Side-chain swaps in an antibody against a Bacillota HPr domain

A surface that mixes exposed hydrophobic side chains with charges and loop backbone poses a chemical problem: a binder must cover the greasy parts while compensating any polar group it strips of water. The target here, an HPr domain-containing protein from Bacillota, presented such a surface to an antibody Fv. All structures and binding effects described here were computed, not measured.

Target sequence: MIKIPVYLRDMYDAKHLVQAASGCRKDVELICGRYVVDAKSILGVFSLPTFNNVEIGAEEEDVKELREKLENLNLIRE

Starting Fv: VH: QVQLVQSGAEVKKPGSSVKVSCKASGGIFSDYLIHWVRQAPGQGLEWMGIILNFDGDTYYNQRFKGRVTITADESTSTAYMELSSLRSEDTAVYYCARTDAYGTIRMLMDVWGQGTLVTVSS VL: DIVMTQTPLSLSVTPGQPASISCRSSQSLPERYGNQLFHWYLQKPGQSPQLLIYEVSKRFSGVPDRFSGSGSGTDFTLKISRVEAEDVGVYYCMQIYKDPITFGQGTKLEIK

In silico complex, binder last:
Amino acid sequence: MIKIPVYLRDMYDAKHLVQAASGCRKDVELICGRYVVDAKSILGVFSLPTFNNVEIGAEEEDVKELREKLENLNLIRE
Amino acid sequence: QVQLVQSGAEVKKPGSSVKVSCKASGGIFSDYLIHWVRQAPGQGLEWMGIILNFDGDTYYNQRFKGRVTITADESTSTAYMELSSLRSEDTAVYYCARTDAYGTIRMLMDVWGQGTLVTVSS
Amino acid sequence: DIVMTQTPLSLSVTPGQPASISCRSSQSLPERYGNQLFHWYLQKPGQSPQLLIYEVSKRFSGVPDRFSGSGSGTDFTLKISRVEAEDVGVYYCMQIYKDPITFGQGTKLEIK
Repeated sequence: MIKIPVYLRDMYDAKHLVQAASGCRKDVELICGRYVVDAKSILGVFSLPTFNNVEIGAEEEDVKELREKLENLNLIRE
Repeated sequence: QVQLVQSGAEVKKPGSSVKVSCKASGGIFSDYLIHWVRQAPGQGLEWMGIILNFDGDTYYNQRFKGRVTITADESTSTAYMELSSLRSEDTAVYYCARTDAYGTIRMLMDVWGQGTLVTVSS
Repeated sequence: DIVMTQTPLSLSVTPGQPASISCRSSQSLPERYGNQLFHWYLQKPGQSPQLLIYEVSKRFSGVPDRFSGSGSGTDFTLKISRVEAEDVGVYYCMQIYKDPITFGQGTKLEIK
């Protein structure tokens, strides 16, 4: 699973991230420290304890398309 | 101190609709996710669906999809749940409950309304 | 839908004695997600439900330390070390691992 650092600045970012993740063929995880949620689930994403220092994890076959969507949404975190 | 105050009890006939309101006070309404949960007399809790107040998108328990409509009005800080094609088994107390998306977020229904009894009788 | 099955459905306890309530899920709640996906609620007589324990074992604000939660996978437990009169009500487990959110049937706690 390849991890991409992302911003989740507000609820709109969270929703757009779920939409981008939902297009992936395999499981997509949203990771905050020890907490892991299903990135395809809006209920799961809102269960994270914080939106800070979050990474999205995807399988190699999905990463190129996912990264492009995240870049277009300005969600990639340096 | 966040409070959720619901509309009063209703008596309805089969085949009609009911719309229950849930007015929030305190906090920032657009930050809330509002759940609707019902409880038939002597029965347990049943999750009906949720609205994301910030954009109005809804996610329904499939059991109710097609009969339930959840909406929100930010100008009045009020969420609504409308249930159509009422049957006697829809007799229940209907609760709204909130999750604060920016608080200590864990998808917690940490504040609940007082409940609204809806009685469906012929 | 994930079915949450509570046992017992009713429990009568002498004041000062311990109580234990079990909740079993029809599907495993994976440990990667389990810390965020399972909660306990209490509905006291005539009241709305209130959050009691979140993330399996964390007490919500104002909840006495006589309440504790544990479990993983399919088996979760709520314990009250010394039951008091104010603990009377119906206890519900809840999962959020899969849509829709589902509750257990409830366990009614009464004082003997």

HC and LC mark the binder's heavy and light chains, and residues without either label belong to the target. Numbering is sequential along each chain.

In the starting model, the HC loops lay against helical residues Met11, Tyr12, Lys15, Ile42, Leu43 and Phe46, while the LC reached strand residues Glu29, Tyr35 and Val36. Each variant was made from the incumbent, the best design so far, and compared with it.

(1) HC F54V shrank a CDR-H2 residue that rested on Met11 and Tyr12 and hydrogen-bonded to Tyr12 through its backbone. For this variant, predicted binding persisted about unchanged, and the swap was not kept. Valine lost the hydrogen bond but still met both residues, suggesting that a smaller hydrophobic group could cover this patch.

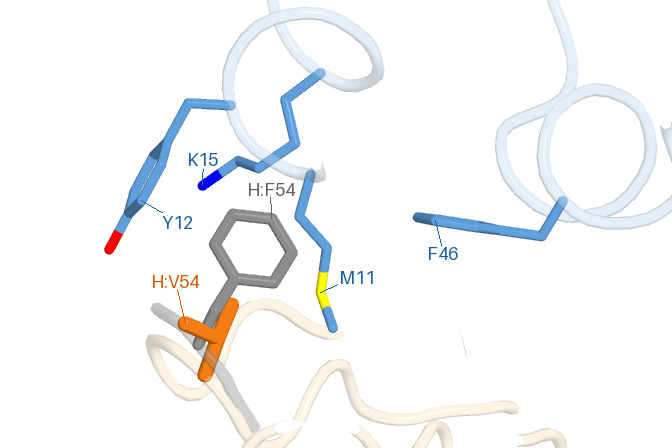
HC F54V is shown with the old side chain in gray, the new one in orange, and target Met11, Tyr12, Lys15 and Phe46 in blue. Throughout, dashed lines are the polar contacts of just the one model drawn; the description keeps to bonds found in a majority of the models.

(2) HC D55R reversed the charge of a CDR-H2 aspartate that formed a salt bridge with Lys15. Predicted affinity after the swap was greatly reduced. The variant could not be placed reliably on the target, so its contacts are unknown, but trading attraction to the lysine for repulsion was the likely cause.

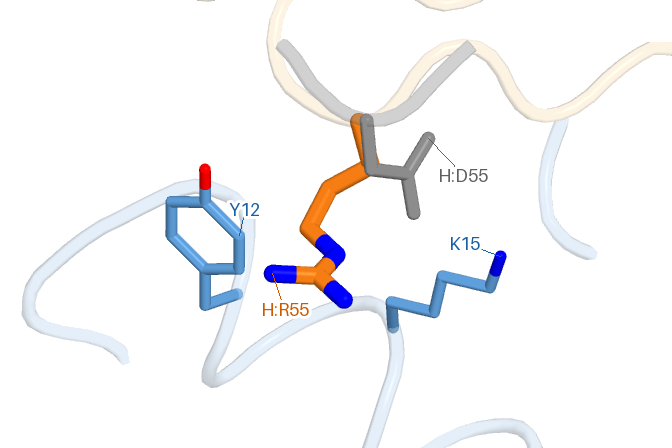
HC D55R, overlaid on the incumbent's pose, is shown with target Tyr12 and Lys15.

(3) LC Y33N replaced a CDR-L1 ring lying against Val36 with a small amide. This variant was modelled as about as effective a binder as the incumbent, which stayed in place. The asparagine leaned on Arg34 instead, so one contact may have compensated for the other.

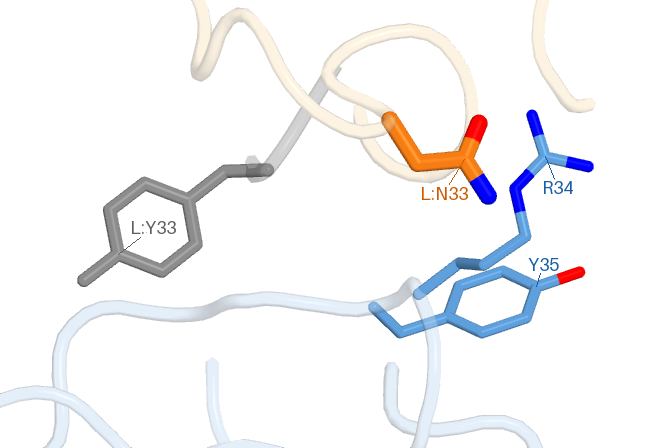
LC Y33N is shown with target Arg34 and Tyr35, the old binder overlaid on the new pose.

(4) HC I105H changed a CDR-H3 isoleucine that had no consistent contact with the target. With this swap, the target was expected to find the Fv much the same partner, and isoleucine stayed. Histidine found no lasting contact either, so exchanging one bulky group for another apparently mattered little.

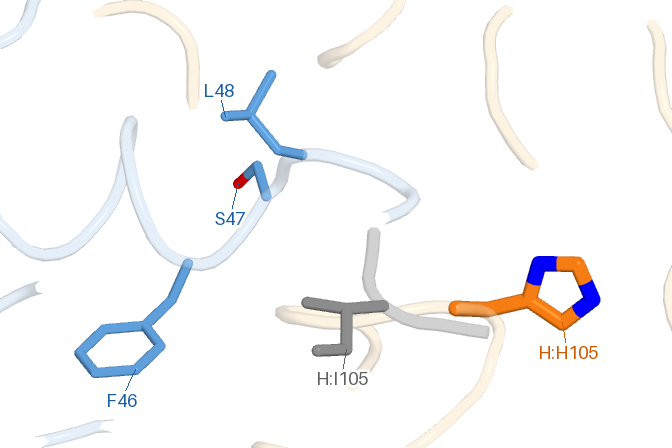
HC I105H is shown with target Phe46, Ser47 and Leu48.

(5) LC Q36N shortened a CDR-L1 glutamine that sat against Tyr35. The variant was predicted to come out roughly level with the incumbent and was set aside. Asparagine retained both the amide and the Tyr35 contact, which probably made the lost length tolerable in this background.

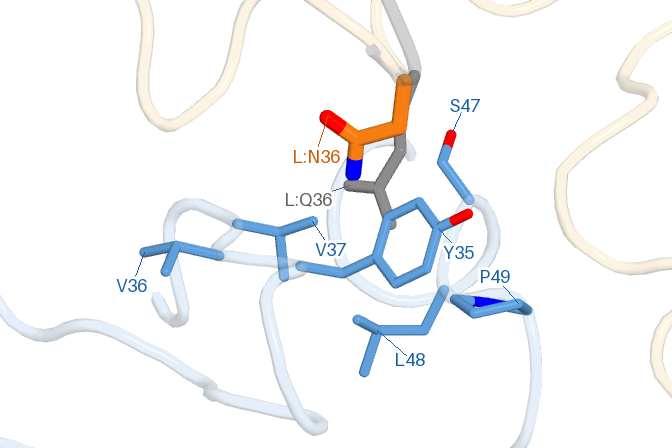
LC Q36N is shown with target residues including Tyr35, Val36, Val37 and Ser47.

(6) HC I105G removed the side chain of the CDR-H3 isoleucine that had no firm hold on the target. The Fv ended up binding far better in the prediction and became the incumbent. Glycine only grazed Phe46 and Leu48. Elsewhere, LC Glu55 gained a hydrogen bond to Tyr35 and HC Leu52 met Lys15, although HC Ile50 and LC Ile101 eased off Leu43 and LC Lys58 approached the like-charged Arg34. Since histidine had not helped, the gain plausibly came from lost bulk or added backbone freedom, letting the Fv settle differently.

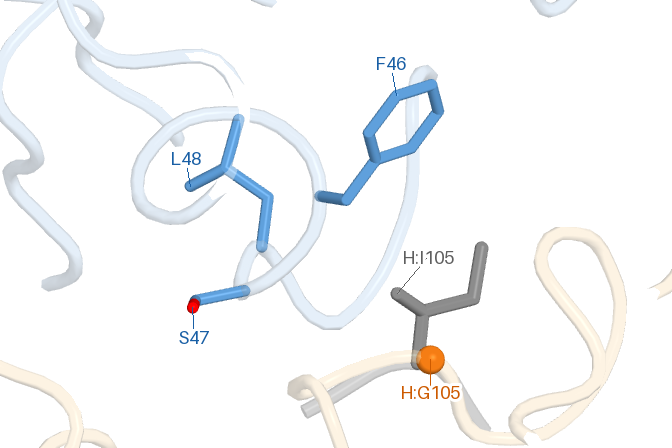
HC I105G is shown with target Phe46, Ser47 and Leu48.

(7) LC I101L moved the branch point of a CDR-L3 side chain that now only brushed Leu43. For this variant, predicted binding deteriorated. Leucine made no lasting contact, HC Leu52 left Lys15, and the backbone of HC Phe54 lost its hydrogen bond to Tyr12. So light a local contact does not readily explain the result.

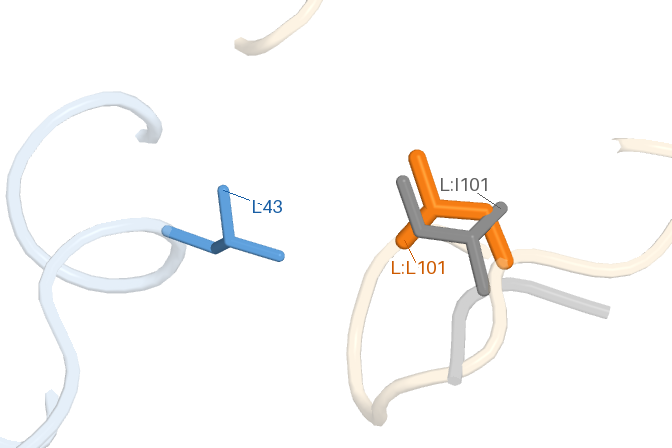
LC I101L is shown with target Leu43.

(8) HC A101G deleted a CDR-H3 methyl group nestled against Met11 and Phe46. Computed affinity after the swap was reduced. Glycine merely skimmed those residues and Phe51, and LC Glu55 no longer pressed against Tyr35. The methyl probably filled a small hydrophobic space that glycine left empty.

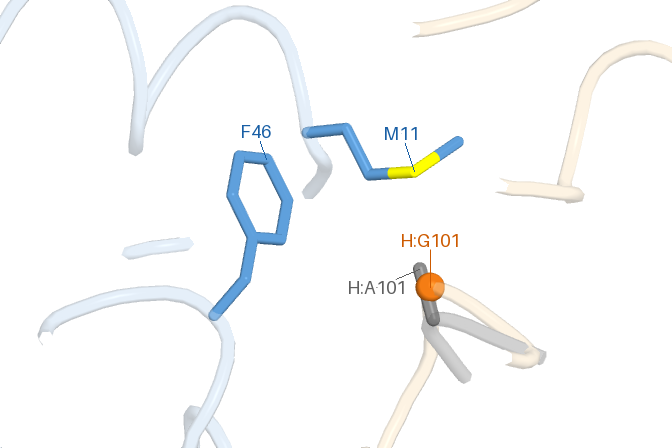
HC A101G is shown with target Met11 and Phe46.

(9) HC G56L added a side chain at a CDR-H2 position with no regular target contact. The variant was predicted to be an about equally effective binder and was not carried forward. HC Ile50 and LC Ile101 regained Leu43, but the leucine itself found no partner, probably because it lay too far from the target.

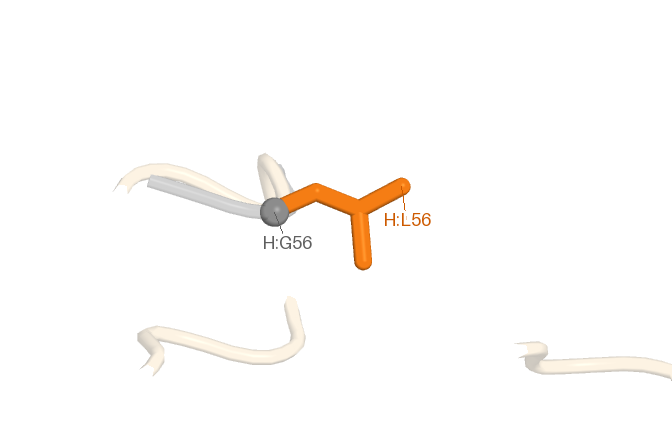
HC G56L is shown with no target residue near enough to draw.

(10) HC Y102H replaced a CDR-H3 tyrosine that lay on Asp10 and Met11 and hydrogen-bonded to the Met11 backbone. The target was expected to find this Fv an essentially unchanged partner, so tyrosine stayed. Histidine held no steady contact, while packing elsewhere was reshuffled, with gains at Ile42 and Leu43 and losses at Lys15, Tyr35 and Phe46. Either these changes compensated or the tyrosine contributed less than its contacts suggested.

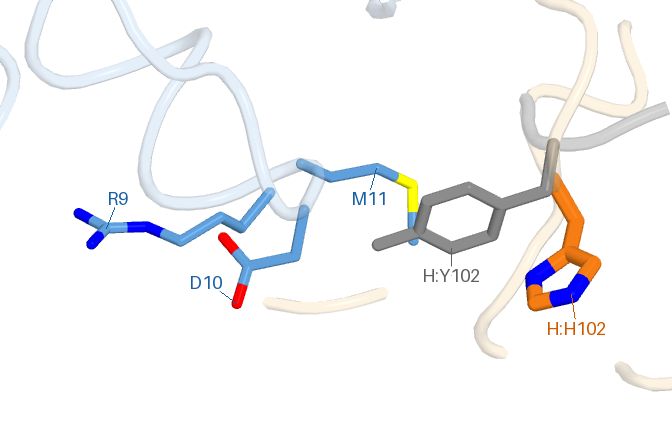
HC Y102H is shown with target Arg9, Asp10 and Met11.

(11) HC T104G removed a branched CDR-H3 side chain that just reached Pro49. The variant was predicted to come out ahead and became the incumbent, now carrying HC T104G/I105G. The new glycine lay lightly along the target loop from Leu48 to Phe51, and its neighbours formed backbone-to-backbone hydrogen bonds, HC Gly103 with Phe51 and HC Gly105 with Leu48. Glycine probably let the main chains approach closely enough to pair. That apparently outweighed HC Ala101 leaving Met11 and HC Tyr102 losing its Asp10 contact and Met11 hydrogen bond.

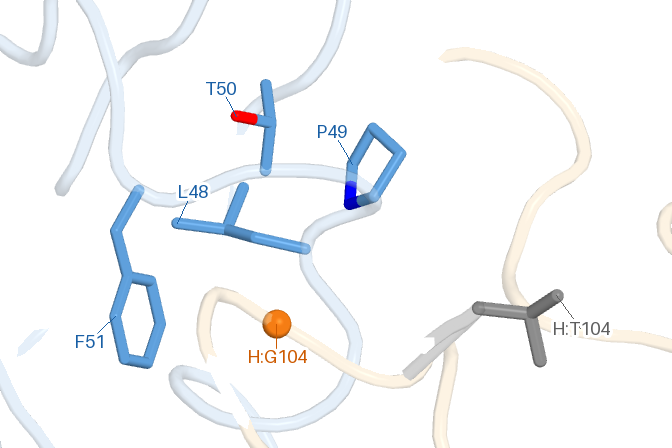
HC T104G is shown with target Leu48, Pro49, Thr50 and Phe51, the old binder overlaid on the new pose.

(12) HC L33A trimmed the CDR-H1 leucine that rested on Phe46. The Fv ended up with far worse predicted binding. Alanine lost touch with the target and the pose moved. Although LC Leu37 settled against Ser47, HC Ala101 left Phe46, and backbone hydrogen bonds to Tyr12 and Phe51 disappeared. Leucine against the aromatic ring therefore seemed to anchor the surrounding loops.

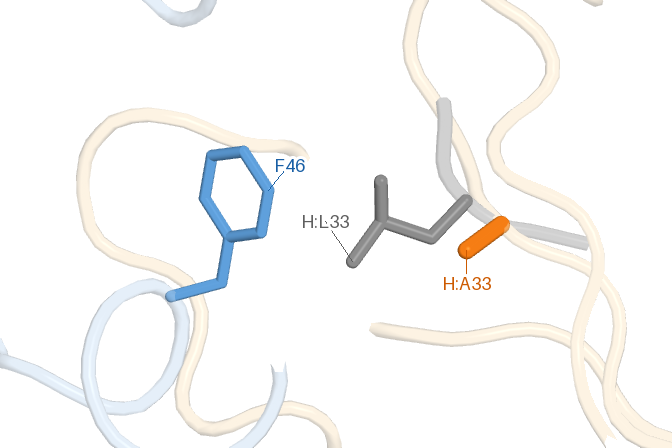
HC L33A is shown with target Phe46.

(13) LC Q36L put a hydrocarbon in place of the glutamine that touched Tyr35 and, in this incumbent, hydrogen-bonded to the Val36 backbone. For this variant, modelled binding deteriorated. Leucine kept the Tyr35 contact but could not make that bond. Hydrogen bonds also vanished between LC Glu55 and Tyr35, HC Arg106 and Leu48, and HC Met107 and Phe46. With asparagine tolerated earlier, the position appeared to prefer an amide.

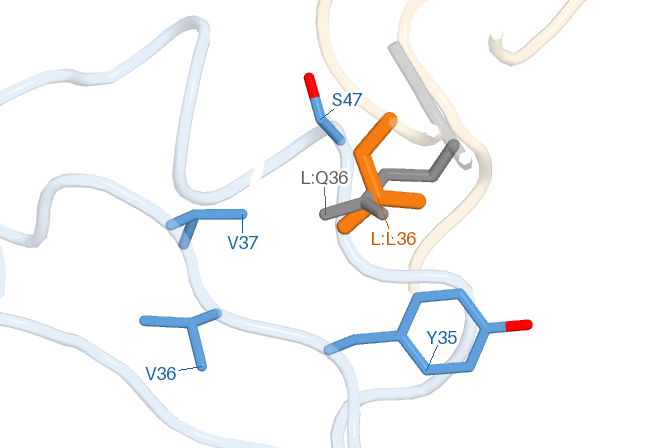
LC Q36L is shown with target Tyr35, Val36, Val37 and Ser47.

(14) HC G104W placed a large ring where glycine had skimmed Leu48 through Phe51. Predicted affinity after the swap was sharply reduced. Tryptophan lay against Thr50 and HC Ala101 regained Met11, but HC Gly103, HC Gly105 and HC Arg106 lost their backbone pairing with the target loop. Bulk here probably held the main chains apart, as threonine may have done.

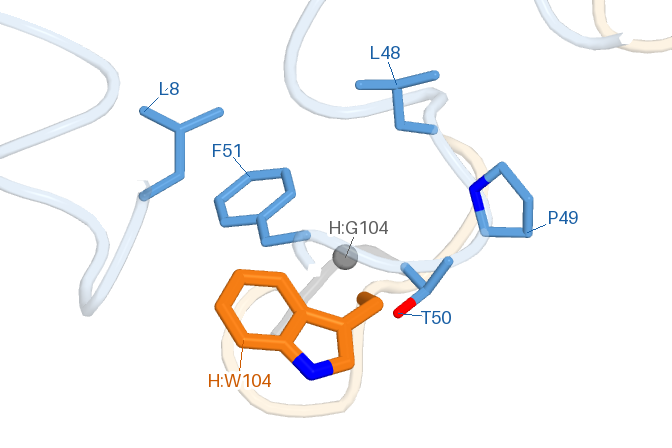
HC G104W is shown with target Leu8 and Leu48 through Phe51.

(15) HC R106E reversed the charge of a CDR-H3 residue that rested on Pro49 and paired its backbone with those of Phe46 and Leu48. The variant was modelled as a weaker binder than the incumbent. Glutamate kept all these interactions, so the contacts do not explain the loss, though longer-range electrostatics might.

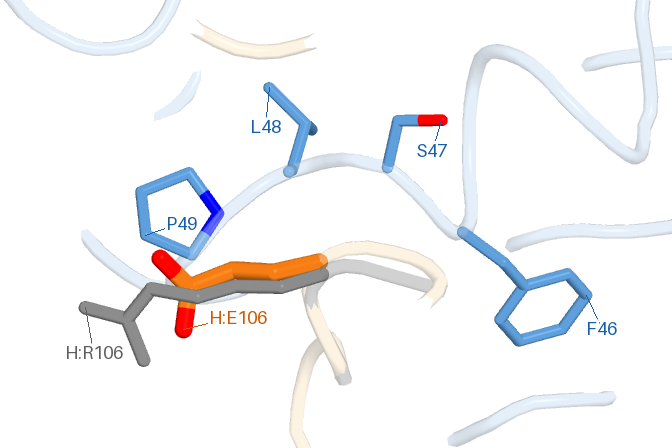
HC R106E is shown with target Phe46, Ser47, Leu48 and Pro49.

(16) LC L37W enlarged a CDR-L1 leucine in glancing contact with Ser47. The target was expected to find this Fv a looser partner. Tryptophan brushed Val36 instead, gaining no substantial contact for its size. The ring may have fitted awkwardly, but the contacts gave no clear cause.

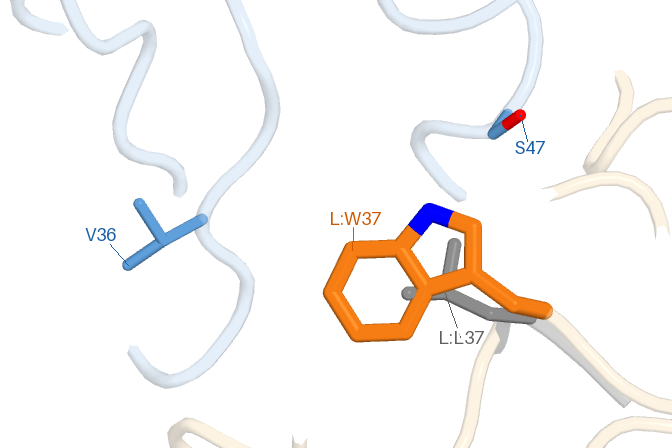
LC L37W is shown with target Val36 and Ser47.

(17) HC G105N restored a side chain where glycine paired with the Leu48 backbone. The variant was predicted to come out behind the incumbent. Asparagine lay against Leu48 and hydrogen-bonded to its backbone, and contacts grew at Met11 and Lys15. However, HC Gly103 lost its pairing with Phe51, and HC Arg106 with Leu48. Like isoleucine and histidine, asparagine probably hindered the close fit that glycine allowed.

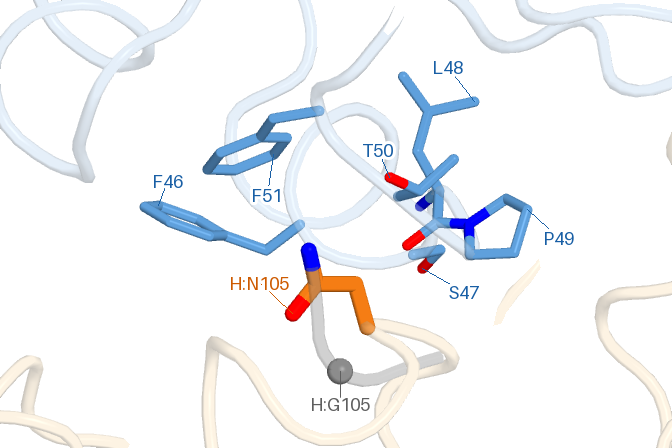
HC G105N is shown with target Phe46 through Phe51.

(18) LC P100L replaced a CDR-L3 proline that had no persistent contact with the target. The Fv ended up with better predicted binding, and the swap was kept. Leucine only grazed Leu43, but LC Ile96 closed onto that residue, the LC Lys98 backbone hydrogen-bonded to Ser41, and HC Ala101 regained Met11. Meanwhile, LC Tyr33 lost a hydrogen bond to Glu29 and LC Glu55 its packing against Tyr35. Releasing proline's backbone constraint may have let CDR-L3 fit more closely around Leu43.

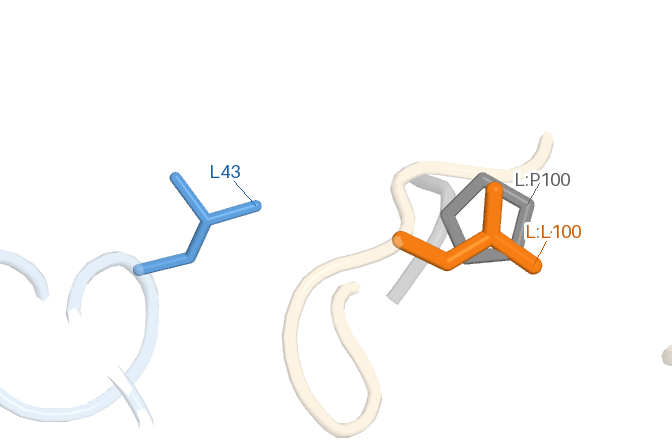
LC P100L is shown with target Leu43.

The best design overall combined HC T104G/I105G with LC P100L. It was predicted to bind far better than the start, and its interface was modelled with confidence.

Final Fv: VH: QVQLVQSGAEVKKPGSSVKVSCKASGGIFSDYLIHWVRQAPGQGLEWMGIILNFDGDTYYNQRFKGRVTITADESTSTAYMELSSLRSEDTAVYYCARTDAYGGGRMLMDVWGQGTLVTVSS VL: DIVMTQTPLSLSVTPGQPASISCRSSQSLPERYGNQLFHWYLQKPGQSPQLLIYEVSKRFSGVPDRFSGSGSGTDFTLKISRVEAEDVGVYYCMQIYKDLITFGQGTKLEIK

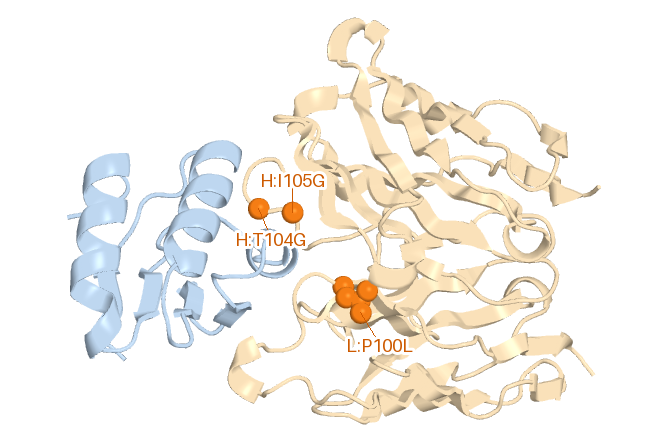
The final complex is shown with the target in pale blue, the binder in pale orange, and the side chains that differ from the start as orange spheres.

The predictions favored a CDR-H3 able to lay its backbone against the target from Phe46 to Phe51, with glycine at HC positions 104 and 105. In the final model, HC Arg106 and HC Met107 supplied the backbone pairing. Beside that stretch, Phe46 called for hydrophobic cover from HC Leu33 and HC Ala101. Leu43 was surrounded by HC Trp47, HC Ile50, HC Met107, LC Ile96 and LC Ile101, with leucine preferred to proline at LC position 100.

Among polar groups, the predictions favored an acid at HC position 55 facing Lys15, an amide at LC position 36 beside the target strand, and arginine over glutamate at HC position 106. HC positions 54, 56 and 102 and LC position 33 each tolerated the swap tried. The changes to avoid, on these predictions, were placing a positive charge opposite Lys15, trimming the side chains on Phe46, putting tryptophan at LC position 37 or leucine at LC positions 36 and 101, and adding side chains where CDR-H3 ran along the target's backbone.